Designing a nanobody against the toxin RelE

The starting design was a 122-residue nanobody (VHH) modelled against the addiction module toxin RelE from the Terrabacteria group. All structures and outcomes below came from a structural model, so they are plausible predictions that no experiment has checked.

Target sequence, possibly a single domain: MPEFQLVPSKRFEDDFRELPKKIQSQVLKALDRIKTDPYHGQKLRGVKIGQYRYRVGDYRIRYDIERLAIYLHVVRHRSEVYRK

Starting nanobody: QLQLVESGGGLVQPGGSLRLSCAASGFILVLYPMAWVRQPHGKGLEYIATIDINEDNIWYSDSVKGRFTISRDNAKNTLYLQMNSLKPEDTAMYYCAKTSTRAGTLSNIEYKGQGTQVTVSS

Here is the predicted structure of the unmutated complex.
Amino acid sequence: MPEFQLVPSKRFEDDFRELPKKIQSQVLKALDRIKTDPYHGQKLRGVKIGQYRYRVGDYRIRYDIERLAIYLHVVRHRSEVYRK
Amino acid sequence: QLQLVESGGGLVQPGGSLRLSCAASGFILVLYPMAWVRQPHGKGLEYIATIDINEDNIWYSDSVKGRFTISRDNAKNTLYLQMNSLKPEDTAMYYCAKTSTRAGTLSNIEYKGQGTQVTVSS
Repeated sequence: MPEFQLVPSKRFEDDFRELPKKIQSQVLKALDRIKTDPYHGQKLRGVKIGQYRYRVGDYRIRYDIERLAIYLHVVRHRSEVYRK
Repeated sequence: QLQLVESGGGLVQPGGSLRLSCAASGFILVLYPMAWVRQPHGKGLEYIATIDINEDNIWYSDSVKGRFTISRDNAKNTLYLQMNSLKPEDTAMYYCAKTSTRAGTLSNIEYKGQGTQVTVSS
């Protein structure tokens, strides 16, 4: 059984650091689930980066899958969808 | 840029306890698999405990299971190893490691600190 590796970006780490402590705990549990089955996340159409989305309450984790690596891009409130 | 700084080692009698700390900088420790490894004098590295993103994913080697406890503190960005019922064979240099996987064997260490010496002797 393949073992996926989470690869957080610097932006994801910055986002995570600014989350409320309760949300940080929920995100850590979600990351474990994503690592176990990354394809269970919702695949989005029409985007080039962060093609997968995983819901954590009012927050969303955006990531991509390449071979056995899961690139974590952002974790943002649903009202702050991937802005850059 | 990445830095792991181990502390808390020392000389202790058999049956004693020590708590090791590993302060991380340059990355958020709880987002990565982490491990404690040790190296007895003149021997190779031995994985003794690993922890993954979820605190329920912890592994201990048989040599320390039941006596050592790995934990971490997100607020302090620090990894810990509580060592109880210490034995002379626990004497080693102890290292905190950032690893690519949580597996206690064959895992590649991406970064290892300079270590802290633990000596268990009467």

Residues are numbered sequentially along each chain, not by an antibody scheme. The binder's Ile28, Val30, Leu31 and Tyr32 covered a patch that included target Pro8, Phe12, Glu13 and Phe16. Binder Ile53 rested on three target leucines, flanked by polar links to target Asp32 and Lys35. Binder Asn74 hydrogen-bonded to target Gln24, and binder Thr101 touched target Glu3. Each variant was made by mutating the best binder so far, called the reference, and was compared with it.

1. V30W put tryptophan in place of a valine that lay against target Phe16 and Leu28. The modelled interaction became much weaker. No reliable binding pose emerged, perhaps because the large ring could not fit where valine had sat.

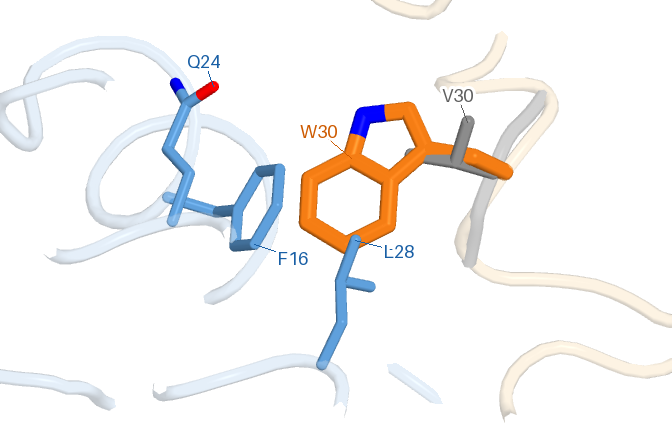
V30W overlaid on the earlier pose near target Phe16, Gln24 and Leu28, with the old side chain gray, the new one orange and target residues blue. In every panel, a dashed line is a polar contact in that particular model; the description keeps to bonds found in a majority of the models.

2. I28P, D52S and I53L came together. Ile28 had touched target Glu13, Phe16 and Arg17, Asp52 had formed a salt bridge with target Lys35, and Ile53 had met target Leu6, Leu28 and Leu31. The result was a much weaker predicted interaction. Proline, which has no amide hydrogen, lost a backbone hydrogen bond to Glu13. The salt bridge also vanished and Leu53 missed Leu28, so any of the three could have contributed.

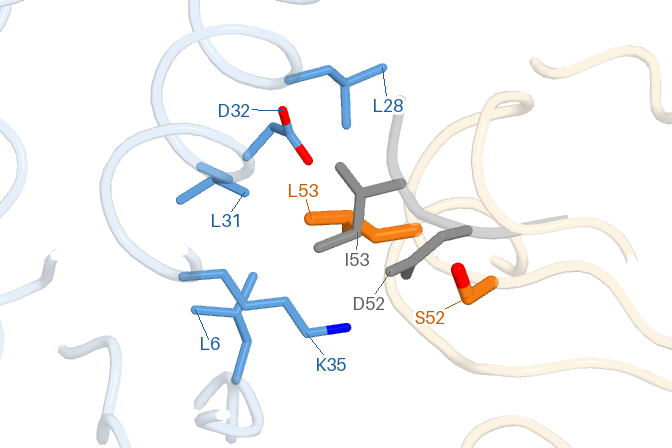
I53L and D52S beside target Leu6, Leu28, Leu31, Asp32 and Lys35.

3. Y32H, D52E and R102K altered a tyrosine that touched target Pro8 and hydrogen-bonded to Glu13, the aspartate paired with target Lys35, and an arginine grazing target Glu3. The modelled interaction weakened. Glu52 kept the salt bridge and Lys102 leaned on Glu3, but His32 lacked the bond to Glu13, one plausible cause.

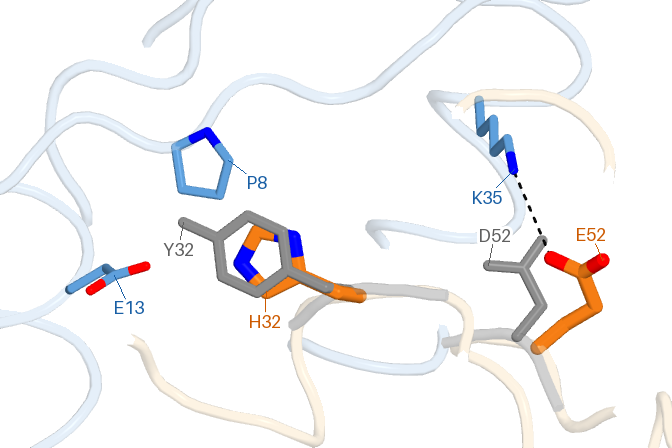
Y32H and D52E with target Pro8, Glu13 and Lys35.

4. F27H, Y32R and T101M replaced a phenylalanine at the edge of target Glu13, the same tyrosine, and the threonine on target Glu3. Predicted binding was far weaker. Arg32 formed a salt bridge with Glu13 but left target Pro8, and Met101 found no lasting partner. A charge pair may be a poor substitute for a ring that both packs and hydrogen-bonds, though the tyrosine was not changed alone.

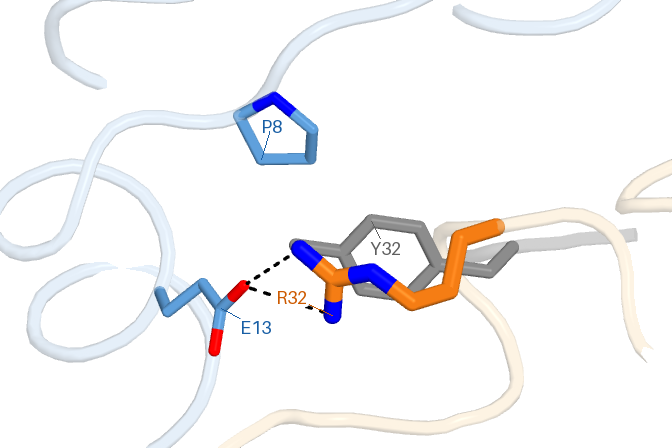
Y32R with target Pro8 and Glu13.

5. F27N changed only the phenylalanine that brushed target Glu13. The modelled interaction weakened sharply, and the binder could not be placed with confidence. So slight a contact does not explain this; the ring may have supported the binder's own loop.

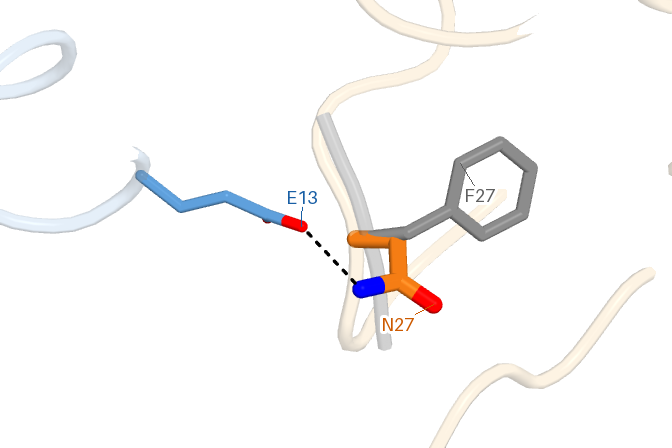
F27N near target Glu13.

6. I53W enlarged the residue resting on target Leu6, Leu28 and Leu31. This gave a much weaker interaction in the model. Tryptophan kept those neighbours and reached target Asp32 and Lys35, but binder Asp52 lost its salt bridge and binder Asn74 its bond to target Gln24. The bulk probably shifted the binder.

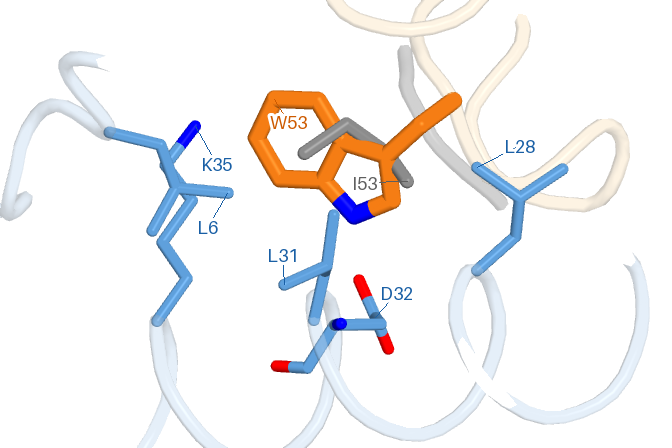
I53W among target Leu6, Leu28, Leu31, Asp32 and Lys35.

7. I53T put a smaller, polar residue against the same leucines. The computed interaction got weaker. Thr53 hydrogen-bonded to target Lys35 but left the leucines, and binder Asn74 again lost its bond. The new polar link apparently did not repay the hydrophobic packing.

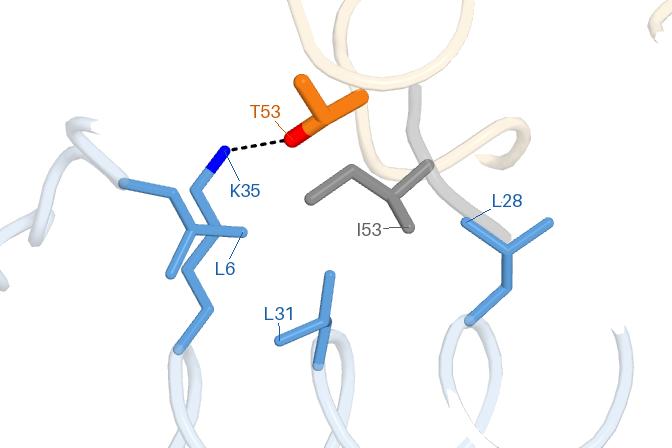
I53T with target Leu6, Leu28, Leu31 and Lys35.

8. I28V, I58K and R102T changed the isoleucine on target Glu13, Phe16 and Arg17, another with no stable contact, and the arginine grazing target Glu3. The modelled interaction grew stronger, and this variant became the reference. All three positions kept their contact patterns, while binder Leu31 gained target Pro8. No single mutation could be credited.

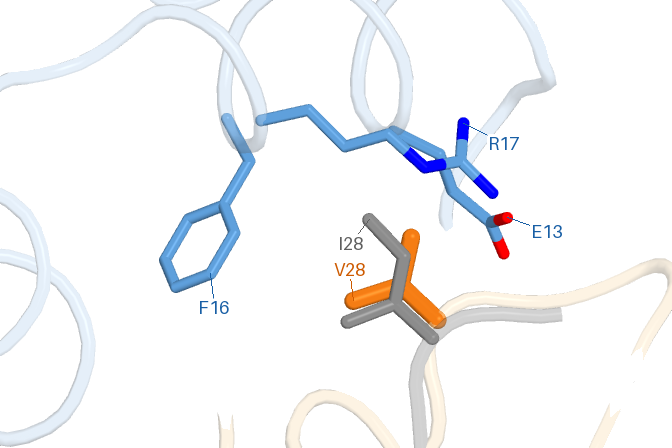
I28V against target Glu13, Phe16 and Arg17.

9. S100K, T105S and N108Q replaced a serine that just reached target Gln5 and two residues without lasting contacts. Predicted binding strengthened, and all three were carried forward. Lys100 and binder Thr101 now both lay against Gln5. Better coverage of that strand may have outweighed a new closeness between the like charges of binder Asp52 and target Glu3.

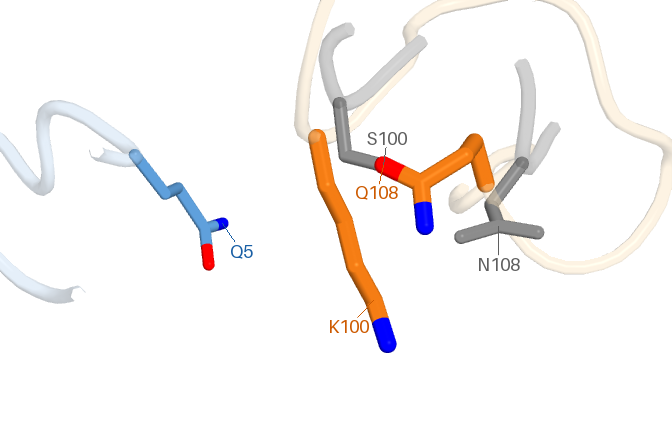
S100K and N108Q with target Gln5.

10. V28T, Y32S and E110Y changed the valine on target Glu13, Phe16 and Arg17, the tyrosine on target Pro8 and Glu13, and a glutamate skimming target Gln5. A far weaker modelled interaction followed. Thr28 gained a hydrogen bond to Arg17 and Tyr110 one to Gln5, but Ser32 held neither of the tyrosine's partners, making it the likeliest cause.

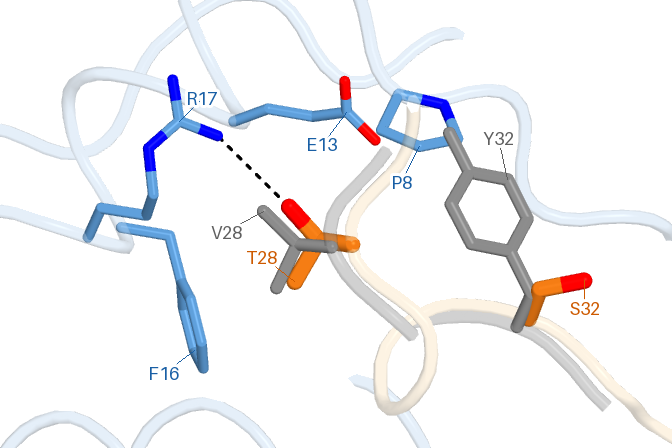
V28T and Y32S with target Pro8, Glu13, Phe16 and Arg17.

11. G26R, K100S and T102R replaced a glycine grazing target Glu13, the lysine on target Gln5, and a threonine that by now hydrogen-bonded to target Glu3 through both backbone and side chain. The interaction came out weaker in the model. Arg102 traded those bonds for a salt bridge, and Arg26 engaged nothing steadily. Ser100 still met Gln5 but binder Thr101 did not, suggesting a less well seated loop.

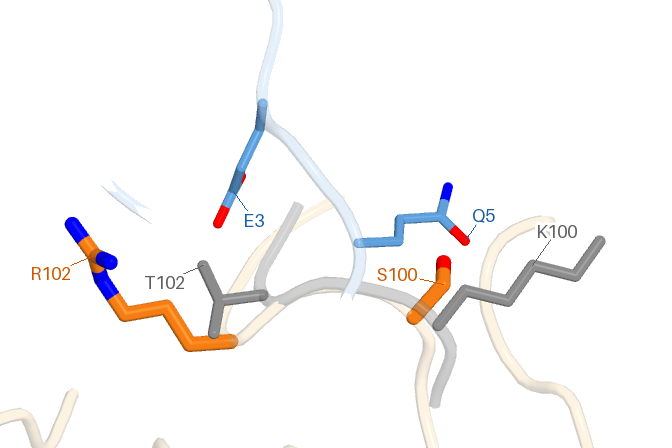
T102R and K100S with target Glu3 and Gln5.

12. Y32D exchanged the tyrosine on target Pro8 and Glu13 for aspartate. The modelled interaction was much weaker, with no dependable pose. Removing the ring and placing a negative charge near Glu13 probably both hurt.

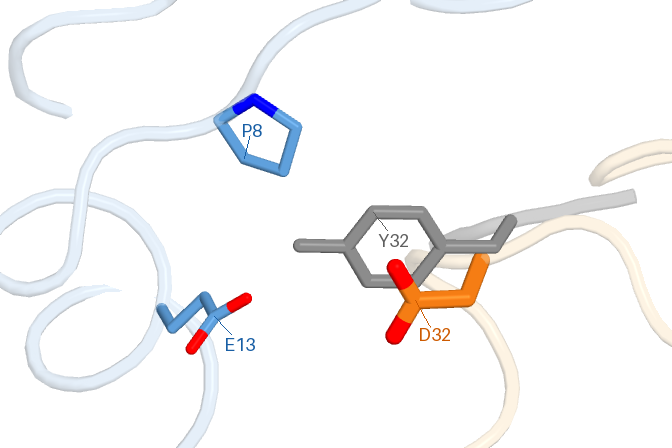
Y32D near target Pro8 and Glu13.

13. I53M, N54G and K100T altered the isoleucine now on target Leu31 and Asp32, an asparagine hydrogen-bonded to that aspartate, and the lysine on target Gln5. Computed binding weakened greatly. Met53 still packed and Thr100 made a backbone hydrogen bond to Gln5, but Gly54 lost Asp32. Binder Val28 and Thr101 also lost contacts, suggesting a disturbance across the interface.

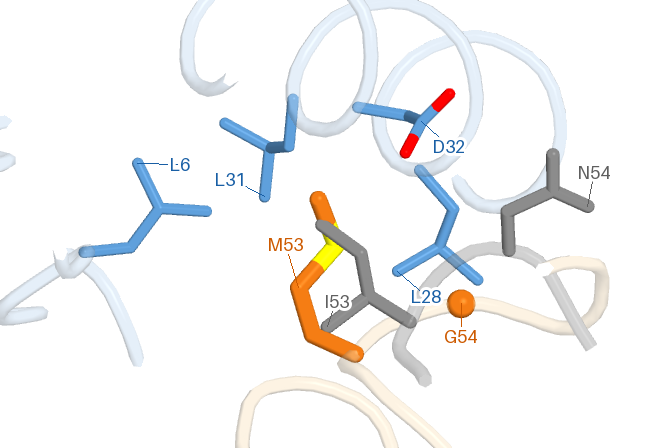
I53M and N54G with target Leu6, Leu28, Leu31 and Asp32.

14. G104R replaced a glycine that had no persistent target contact. The modelled interaction got stronger, and the mutation joined the reference. Arg104 had no steady partner either, but binder Thr102 now also packed against target Glu3. The benefit may have been indirect, through a less flexible loop.

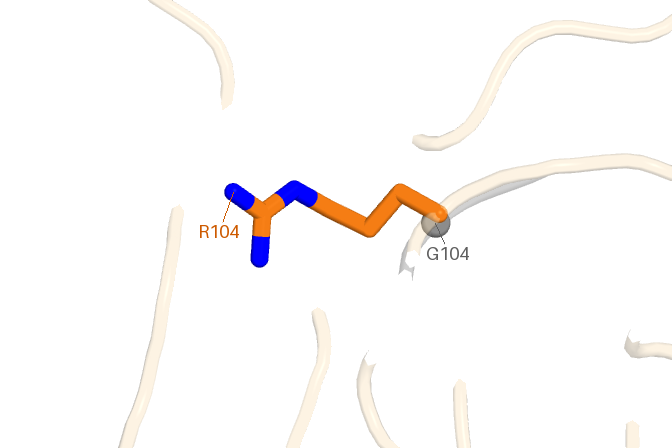
Close-up of G104R in the binder.

15. V30I, K100T and T101K changed the valine on target Phe16 and Leu28, the lysine on target Gln5, and the threonine on target Glu3 and Gln5. This weakened the predicted interaction. All three positions kept their partners, and Lys101 added a hydrogen bond to the backbone of Glu3, so the contacts do not explain the loss.

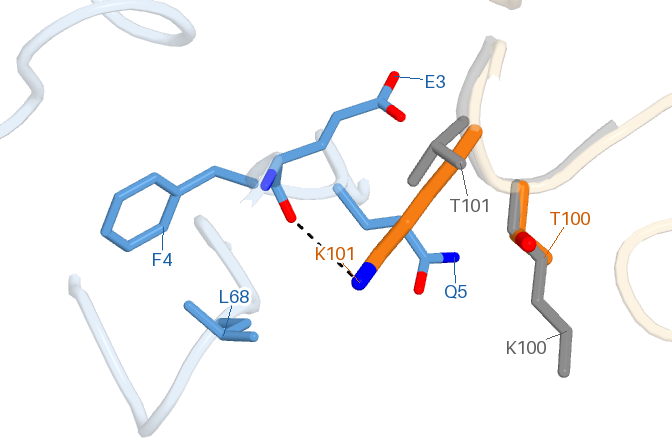
T101K and K100T with target Glu3, Phe4, Gln5 and Leu68.

16. V28T, this time alone, added polarity at the position touching target Glu13, Phe16 and Arg17. The modelled interaction was essentially unchanged, and valine stayed. Thr28 kept the backbone bond to Glu13 and the packing on Phe16, and a new hydrogen bond to Glu13 may have offset the packing it lost.

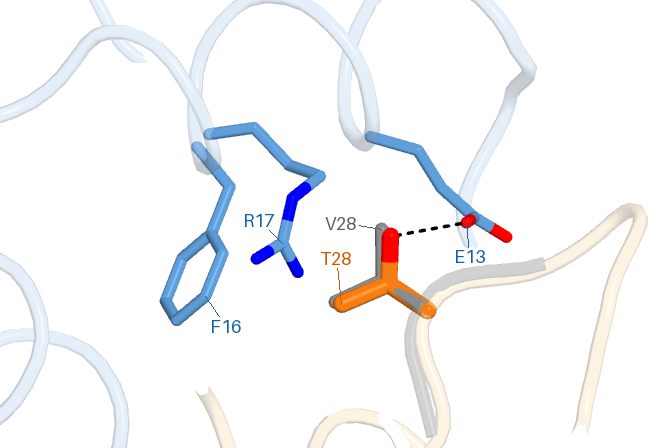
V28T with target Glu13, Phe16 and Arg17.

17. V28I restored the original residue against the same three target residues. Predicted strength held about level, so the reference stood. Ile28 made the same contacts as valine, though binder Leu31 lost target Pro8. This hinted that the gain in variant 8 owed more to I58K or R102T.

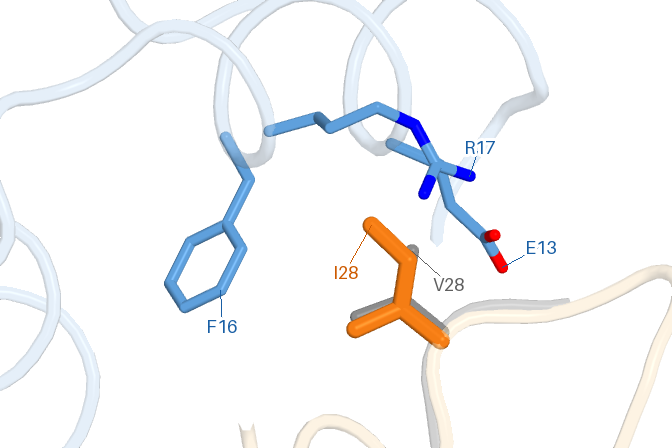
V28I with target Glu13, Phe16 and Arg17.

18. G26A added a methyl group to the glycine grazing target Glu13. It made little difference to the modelled interaction and was not kept. Alanine was just as marginal a contact, which probably explains the tolerance.

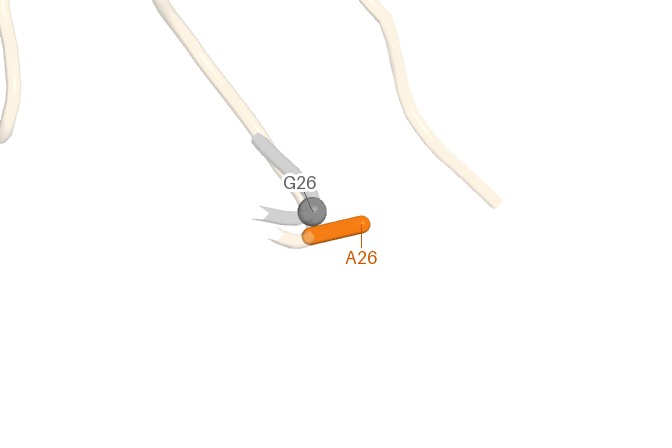
Close-up of G26A in the binder.

19. V28L, L31I and Y32F changed three residues that together covered target Pro8, Phe12, Glu13, Phe16 and Arg17. The modelled interaction became far weaker. Leu28 and Ile31 of the binder kept their positions' partners, and Ile31 also reached target Leu31. Phe32 held Pro8 but lost Glu13, which pointed to the missing hydroxyl without isolating it.

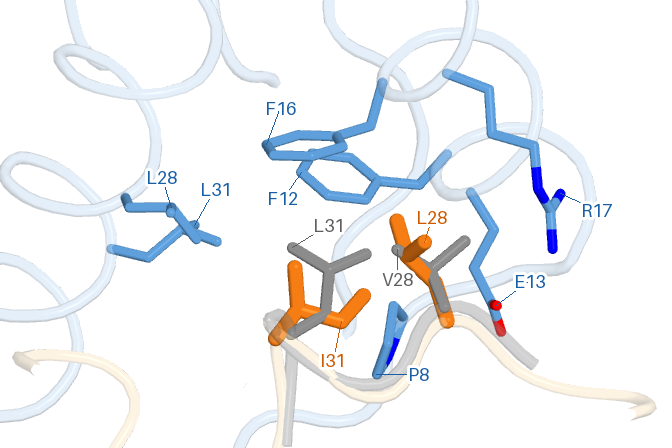
L31I and V28L with target Pro8, Phe12, Glu13, Phe16, Arg17, Leu28 and Leu31.

The best design was variant 14, carrying I28V, I58K, S100K, R102T, G104R, T105S and N108Q. Its modelled interaction was much stronger than that of the starting design, and its interface was predicted with confidence.

Final nanobody: QLQLVESGGGLVQPGGSLRLSCAASGFVLVLYPMAWVRQPHGKGLEYIATIDINEDNKWYSDSVKGRFTISRDNAKNTLYLQMNSLKPEDTAMYYCAKTKTTARSLSQIEYKGQGTQVTVSS

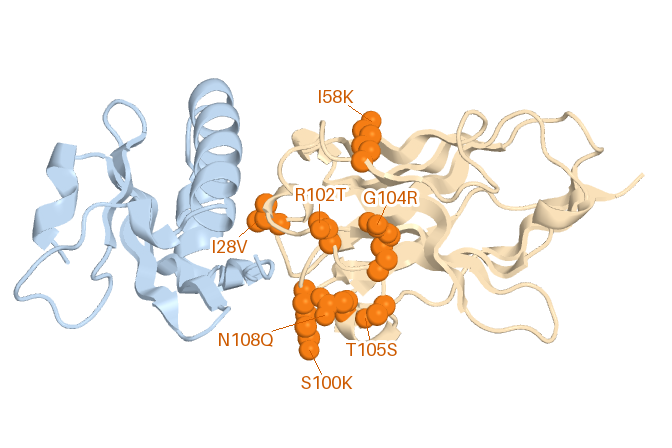
The final complex, with the target pale blue, the binder pale orange and side chains that differ from the start as orange spheres.

On the target patch around Glu13 and Phe16, the predictions favored tyrosine at binder position 32, with its ring on target Pro8 and a hydrogen bond to Glu13. Every variant lacking it fared worse, although only aspartate was tried alone. Beside it, the best design kept the compact hydrophobic residues Val30 and Leu31, along with Phe27 as a probable loop support. Binder position 28 accepted valine, isoleucine or threonine, each preserving the backbone bond to Glu13.

Near target Leu31, the predictions favored a medium-sized hydrophobic residue, binder Ile53. Around it, binder Asp52, Asn54 and Asn74 paired with target Lys35, Asp32 and Gln24, respectively. Along target Glu3 and Gln5, the favored binder loop carried Lys100, Thr101 and Thr102, none tested singly, with Arg104 apparently helping indirectly.

The model argued against tryptophan at binder positions 30 and 53, threonine at 53, asparagine at 27 and aspartate at 32. Less certainly, it also disfavored proline at 28 and glycine at 54. New hydrogen bonds or salt bridges did not strengthen predicted binding when they came at the cost of existing packing.